The target is a DUF7344 domain-containing protein from Natrialbaceae.

Target sequence: MLPLVSEPESLSTLQSTPATETDPATDLLADQQRRTVLEYLVEHDRPVSLVELAEYVTLEQRGHPSGALAATGDALLGTRRRVQLSLRHVHLPALAAADAIDFDVDTNTISLREIGAELLIRR

Starting nanobody, numbered sequentially along the chain: QVQLVESGGGLVQAGGSLRLSCAASGYPFDRLLIGWFRQAPGKEREGVAAMNMGTGRALYADSVKGRFTISRDKGKNTVYLQMDSLKPEDTATYYCAAYPLRSSDGDRVHWGQGTQVTVSS

Folding the sequences together gives this model.
Amino acid sequence: MLPLVSEPESLSTLQSTPATETDPATDLLADQQRRTVLEYLVEHDRPVSLVELAEYVTLEQRGHPSGALAATGDALLGTRRRVQLSLRHVHLPALAAADAIDFDVDTNTISLREIGAELLIRR
Amino acid sequence: QVQLVESGGGLVQAGGSLRLSCAASGYPFDRLLIGWFRQAPGKEREGVAAMNMGTGRALYADSVKGRFTISRDKGKNTVYLQMDSLKPEDTATYYCAAYPLRSSDGDRVHWGQGTQVTVSS
């Protein structure tokens, strides 16, 4: 019904993957770090900084069974920096593009929008 | 498991008001994120308002800011949507839905069955 029409191809002739019926909100929140960010913002009724988010996401991974292996001091610091870069350049832009958050680049802070709460509820 | 029961829908004239209710059970109320959604015939379901039941923080879609108010009564495990200054474009089936925060089973979406709101000219 929907061949590779110009609208999908404006995203590029990327993959030969068959068209999926997946809800875009479900795809966005398939990533655990993006889910963790939204849940943190729901539970903290205030703007939060990128550093605060990176620390929380890193510690959440450490408390998870798979995250326990990064418990050394040096490994933990390296992981925090990698998480902060991924949040800054991948995850927060994806959430902002979906209008789920506001990212204030002047203060480097993040605030939850209604769509972010909606995405958690629907996922 | 979380169970939700909506009520309060009906027929109202433009400019009028309605209050929707959503009674929640089966999970600690303080740990729910509850939202109201609506779907008009032929349109996609859209979010209207959401509230963290523990903190009381409310968030609203732009289309309803200033007209709709989400609130809660913790003693009755109930969330409300007060809808004022209703317009014909608010006509839709309204649903509440709940997300259990900090649950090992937090991937489950829990929806009510919906209540019809019809706003006539």
């Amino acid at each position: 019904m929907l061949p590779l029409v110009s609208e999908p191809e404006s995203l590029s002739t990327l993959q030969s993957t068959p068209a999926t019926e997946t809800d875009p909100a479900t795809d966005l929140l398939a990533d655990q770090q993006r889910r963790t960010v939204l849940e943190y913002l729901v539970e903290h009724d205030r703007p939060v900084s990128l550093v605060e988010l990176a620390e929380y996401v890193t510690l959440e991974q450490r408390g998870h069974p798979s995250g326990a292996l990064a418990a050394t001091g040096d490994a933990l610091l390296g992981t925090r920096r990698r998480v902060q870069l991924s949040l800054r350049h991948v995850h927060l832009p994806a959430l902002a593009a979906a209008d789920a958050i506001d990212f204030d680049v002047d203060t480097n802070t993040i605030s939850l929008r209604e769509i972010g709460a909606e995405l958690l509820i629907r996922r | 498991q979380v169970q939700l029961v909506e009520s309060g829908g009906g027929l109202v004239q433009a400019g009028g008001s309605l209050r929707l209710s959503c009674a929640a059970s089966g999970y600690p109320f303080d740990r729910l994120l509850i939202g109201w959604f609506r779907q008009a015939p032929g349109k996609e379901r859209e979010g209207v308002a959401a509230m963290n039941m523990g903190t009381g923080r409310a968030l609203y879609a732009d289309s309803v800011k200033g007209r709709f108010t989400i609130s809660r009564d913790k003693g009755k495990n109930t969330v409300y949507l007060q809808m004022d200054s209703l317009k014909p474009e608010d006509t839709a089936t309204y649903y509440c839905a709940a997300y259990p925060l900090r649950s090992s089973d937090g991937d489950r979406v829990h929806w009510g069955q919906g209540t019809q709101v019809t706003v006539s000219s």

Every structure and binding outcome described here is computed rather than measured.

## Mutant 1

How does A50Y look for binding?

Prediction: very promising, with a large improvement. In the binder's CDR2, A50 only grazes target residues A117 and I121. Tyrosine reaches farther, packing against E114, A117 and E118 in a target helix and hydrogen-bonding to E118. The ring probably fills vacant space while its hydroxyl suits the acidic edge. This mutant becomes the template, the design on which further substitutions are made.

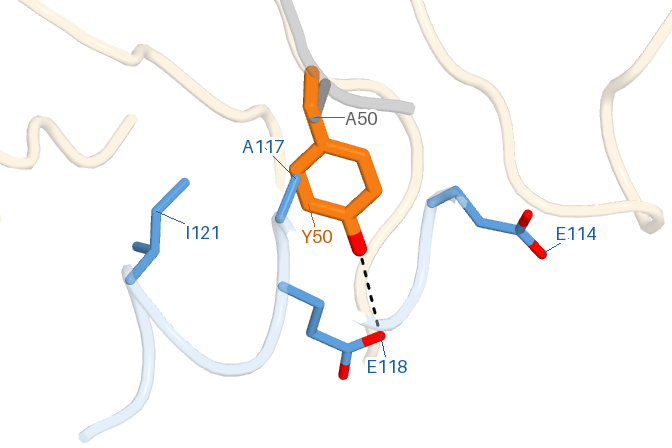
A50Y is shown beside target E114, A117, E118 and I121, with the old side chain gray, the new one orange and target residues blue. Each close-up shows one of several predicted models, with close polar atoms joined by dashes; the description keeps to bonds found in a majority of the models.

## Mutant 2

Would T55I, L101Y and R102G be a step backward for this binder?

Prediction: yes, binding worsens greatly. In CDR2, I55 gains packing against target E43 and H44, while in CDR3, Y101 keeps leucine's contact with V42 and adds E43. However, G102 gives up arginine's salt bridge to E43, and the binder shifts position. Losing that charge pair may matter, though the three effects cannot be separated. The template stays.

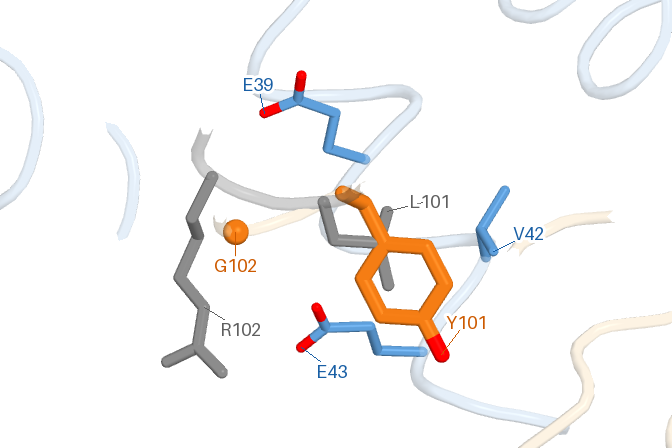
L101Y and R102G are shown with target E39, V42 and E43.

## Mutant 3

Statement: I34T, R57N and L59N would impair recognition of the target. True?

Prediction: true, and severely. Binder position 34, in CDR1, only brushes target I121 either way. In CDR2, N57 trades packing on target D45 and L112 for a hydrogen bond to D45, and N59 loses leucine's packing on L112 and E114. Binder Y50 also loses its hydrogen bond to E118. Short polar side chains seem a poor cover for this partly hydrophobic patch. None is kept.

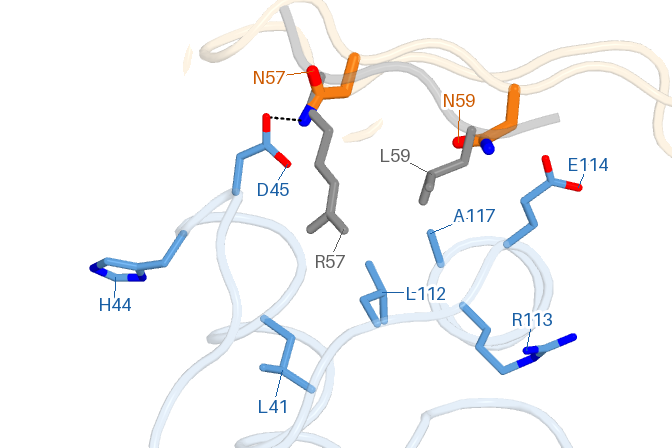
R57N and L59N are shown near target D45, L112 and E114.

## Mutant 4

How does G54R look for binding?

Prediction: unremarkable, with binding about the same. Glycine at this CDR2 position has no consistent contact, whereas arginine hydrogen-bonds to the backbone of target E43. Such a bond may barely repay the cost of restraining a flexible side chain. The template is unchanged.

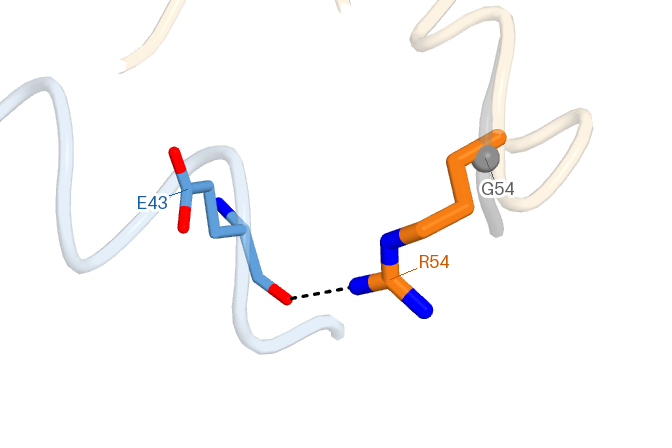
G54R is shown next to target E43.

## Mutant 5

Would R57F be a step backward for this binder?

Prediction: no, more like standing still. Binder R57 lies against target D45 and L112. Phenylalanine keeps both contacts and adds V42 and H44. The tie suggests that a large side chain can serve here with or without a charge. The template retains arginine.

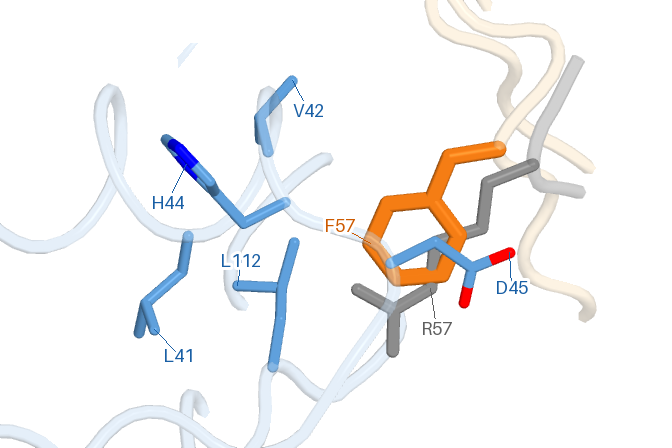
R57F is shown among target L41, V42, H44, D45 and L112.

## Mutant 6

Statement: L33R, L101F and R102T would impair recognition of the target. True?

Prediction: true, recognition suffers badly. The mutant has no reliable bound arrangement, so only the old contacts offer clues. In CDR1, L33 sits against target V42, A117, L120 and I121, a hydrophobic cluster likely to resist arginine's charge. Binder L101 also packs on V42, and threonine cannot reproduce the salt bridge from R102 to target E43. All three are discarded.

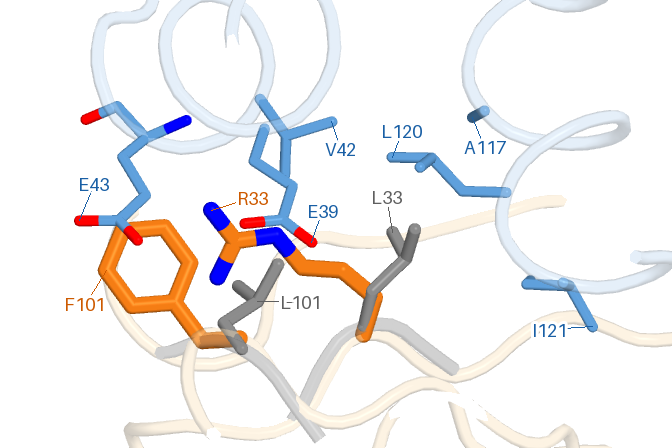
L33R and L101F, laid onto the template's pose, are shown near target V42, E43, A117, L120 and I121.

## Mutant 7

How do G54R, R57F and P100I look for binding?

Prediction: promising, as binding improves. Binder R54 now forms a salt bridge with target E43, and F57 packs on V42 and D45. In CDR3, I100 just reaches target E39, where proline had no lasting contact. Nearby, binder Y99 gains a hydrogen bond to target R35, and the backbone of R102 gains one to E39.

G54R and R57F were each neutral alone, so the benefit may come from their combination or from replacing the rigid proline and letting CDR3 settle differently. All three enter the template.

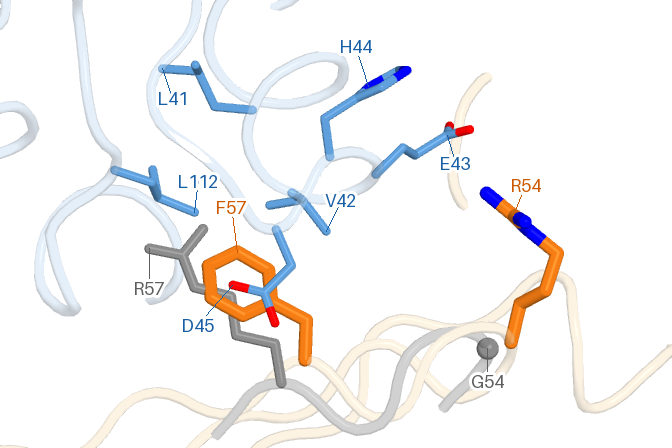
R57F and G54R are shown with target V42, E43, D45 and L112.

## Mutant 8

Would reverting with F57R be a step backward for this binder?

Prediction: no, binding holds roughly level. Phenylalanine's contact with target V42 goes, but arginine packs on D45 and L112, forms a salt bridge with D45 and hydrogen-bonds to the backbone of L41. Polar and aromatic contacts again appear interchangeable here. The template keeps F57.

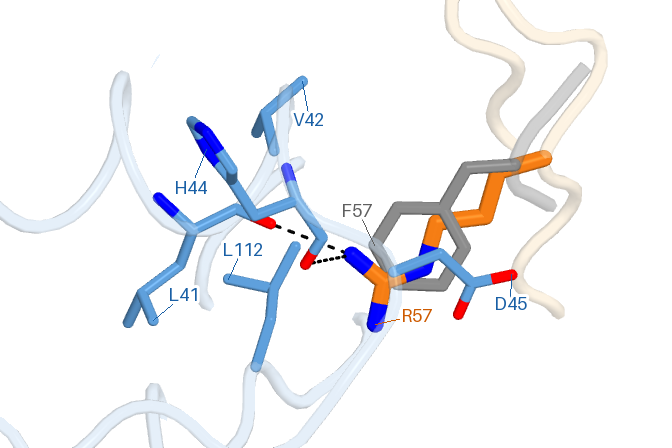
F57R is shown among target L41, V42, H44, D45 and L112.

## Mutant 9

Statement: Y50A, F57R and R108K would impair recognition of the target. True?

Prediction: true, by a wide margin. Binder A50 gives up tyrosine's broad packing and its hydrogen bond to target E118. R57 pairs with target D45, and in CDR3, K108 pairs with E39, whereas R108 lay beside the like-charged R35. These salt bridges do not rescue the mutant. Given the first mutant, the missing tyrosine is the likeliest cause. The template stands.

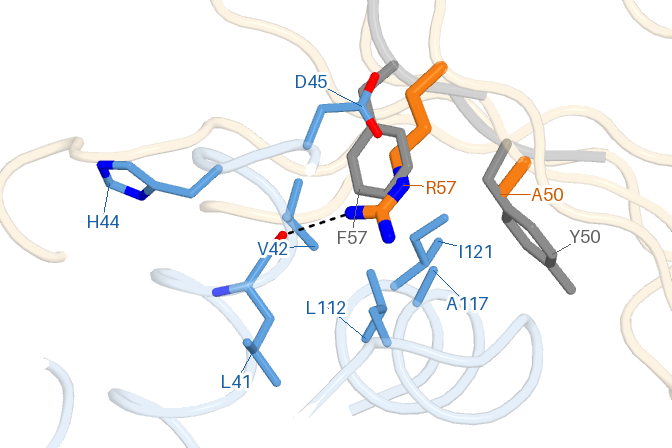
F57R and Y50A are shown near target L41, D45, A117 and I121.

## Mutant 10

How do G35D, L59V and Y99K look for binding?

Prediction: very poor, with binding deteriorating sharply. No dependable complex emerges. In the template, Y99 hydrogen-bonds to target R35 and E39 and packs on L120 and I121, a double role lysine is unlikely to fill. Aspartate at CDR1 position 35 could put a charge beside target I121, and valine shortens the side chain covering L112. Any of these could contribute, and none is retained.

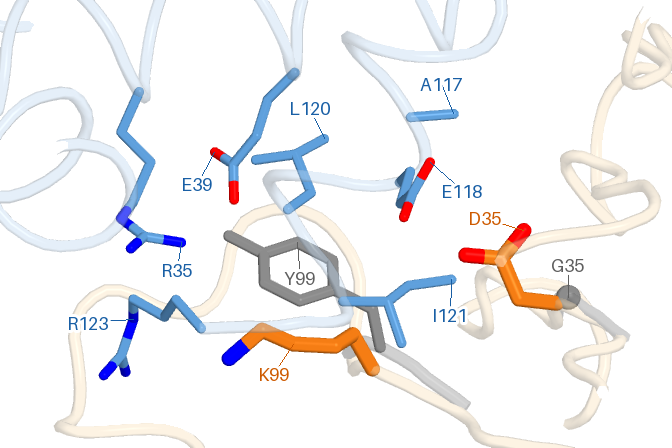
Y99K and G35D, overlaid on the template's pose, are shown near target R35, E39, L120 and I121.

## Mutant 11

Would N52Q, F57N and R108E be a step backward for this binder?

Prediction: yes, a long step back. The binder cannot be placed with confidence. In CDR2, the longer glutamine may not fit where N52 hydrogen-bonds to the backbone of target V42. Asparagine at 57 removes bulk, as in the third mutant. E108 could in principle attract target R35, but its own effect is unknown. The template carries on unchanged.

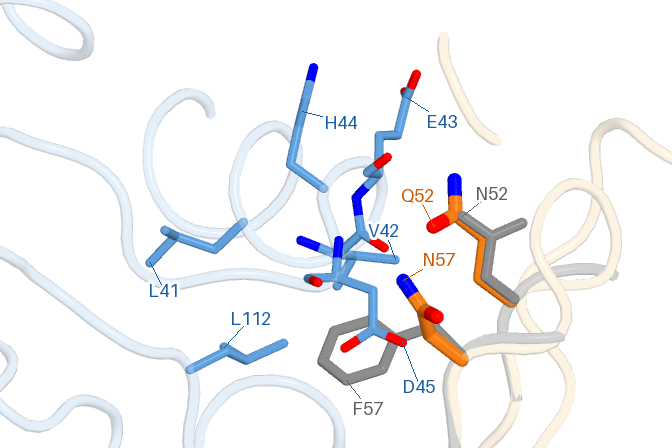
F57N and N52Q, placed on the template's pose, are shown near target V42, E43, D45 and L112.

## Mutant 12

Statement: G35A, L59F and Y99W would impair recognition of the target. True?

Prediction: true, recognition is greatly impaired. Again there is no trustworthy pose. All three substitutions add bulk: at binder position 35 beside target I121, at 59 against L112 and E114, and at 99 between E39 and L120. Crowding is plausible, and tryptophan also lacks tyrosine's hydrogen-bonding hydroxyl. The template is kept.

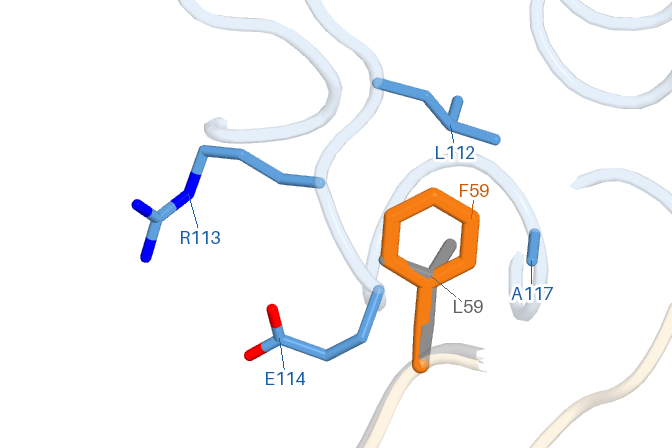
L59F, superimposed on the template's pose, is shown with target L112, R113, E114 and A117.

## Mutant 13

How do Y50A, F57R and R102G look for binding?

Prediction: poor, with a large decline. Binder A50 merely skims target A117 and I121, while R57 regains its salt bridge to D45. G102 loses the contacts arginine makes in this template, a backbone hydrogen bond to target E39 and a salt bridge with E60. Since F57R alone is neutral, the other two substitutions probably account for the drop. None is adopted.

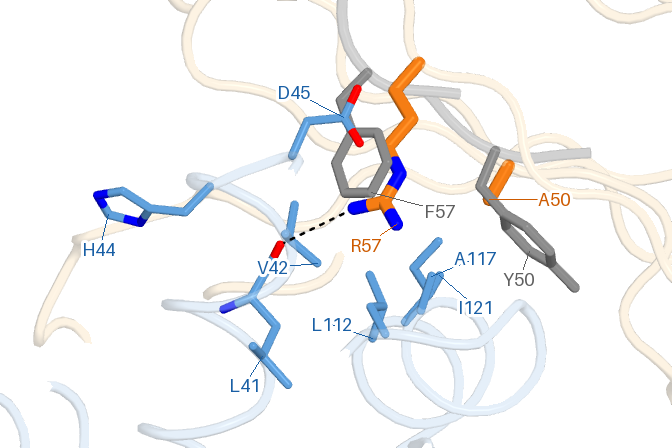
F57R and Y50A are shown with target L41, D45, L112, A117 and I121.

## Mutant 14

Would Y50A and R54G be a step backward for this binder?

Prediction: yes, binding worsens. The binder loses both the tyrosine's contacts around target E118 and the salt bridge from R54 to target E43. Framework residue D62 gains a salt bridge to target R113, apparently too little to compensate. The result is consistent with Y50 being important, and the template keeps both Y50 and R54.

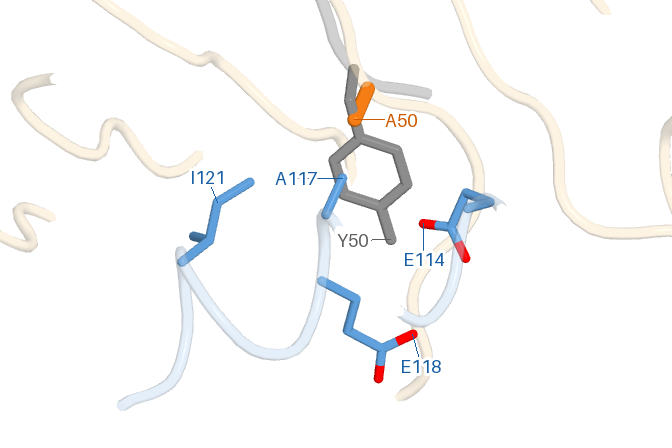
Y50A is shown beside target E114, A117, E118 and I121.

## Mutant 15

Statement: N52A and L101I would impair recognition of the target. True?

Prediction: not true, recognition improves. Binder A52 gives up the hydrogen bond to the backbone of target V42 but packs on both V42 and E43. I101 keeps leucine's contact with E39 and exchanges V42 for E43. Binder T55, F57 and L59 add packing on target E43, L112 and R113, respectively. A smaller residue at 52 may let CDR2 sit closer, although neither substitution is tested alone. Both are kept.

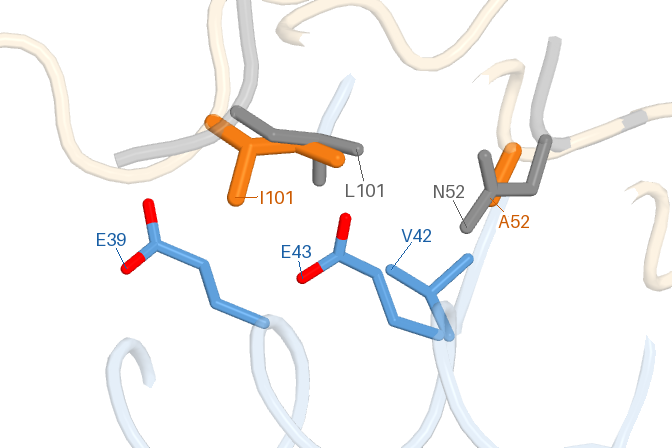
L101I and N52A are shown with target E39, V42 and E43.

## What the target asks of a binder

The best design is mutant 15, which carries A50Y, N52A, G54R, R57F, P100I and L101I. It has a confidently modelled interface and is predicted to bind far better than the starting nanobody.

Final sequence: QVQLVESGGGLVQAGGSLRLSCAASGYPFDRLLIGWFRQAPGKEREGVAYMAMRTGFALYADSVKGRFTISRDKGKNTVYLQMDSLKPEDTATYYCAAYIIRSSDGDRVHWGQGTQVTVSS

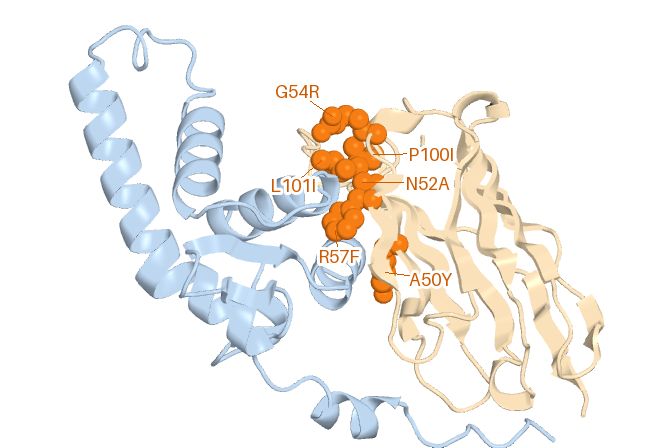
The final complex is shown with the target pale blue, the binder pale orange and the side chains that differ from the start as orange spheres.

The predictions favor hydrophobic cover for target V42, A117, L120 and I121, supplied by binder L33 and supported at I121 by framework F37 and W111. They also favor tyrosines that both pack and hydrogen-bond: Y50 at target E118, the clearest single gain, and Y99 at R35 and E39.

Along the acidic edge, the preferred design places R54 and R102 by target E43, with a small alanine at 52 and isoleucines at 100 and 101. Near target D45 and L112, it uses a large residue at 57, where phenylalanine and arginine do equally well, and leucine at 59.

The predictions argue against shrinking Y50. More tentatively, because these changes came in groups, they disfavor charges at binder positions 33 and 35, short polar residues at 57 and 59, and replacing Y99 or R102.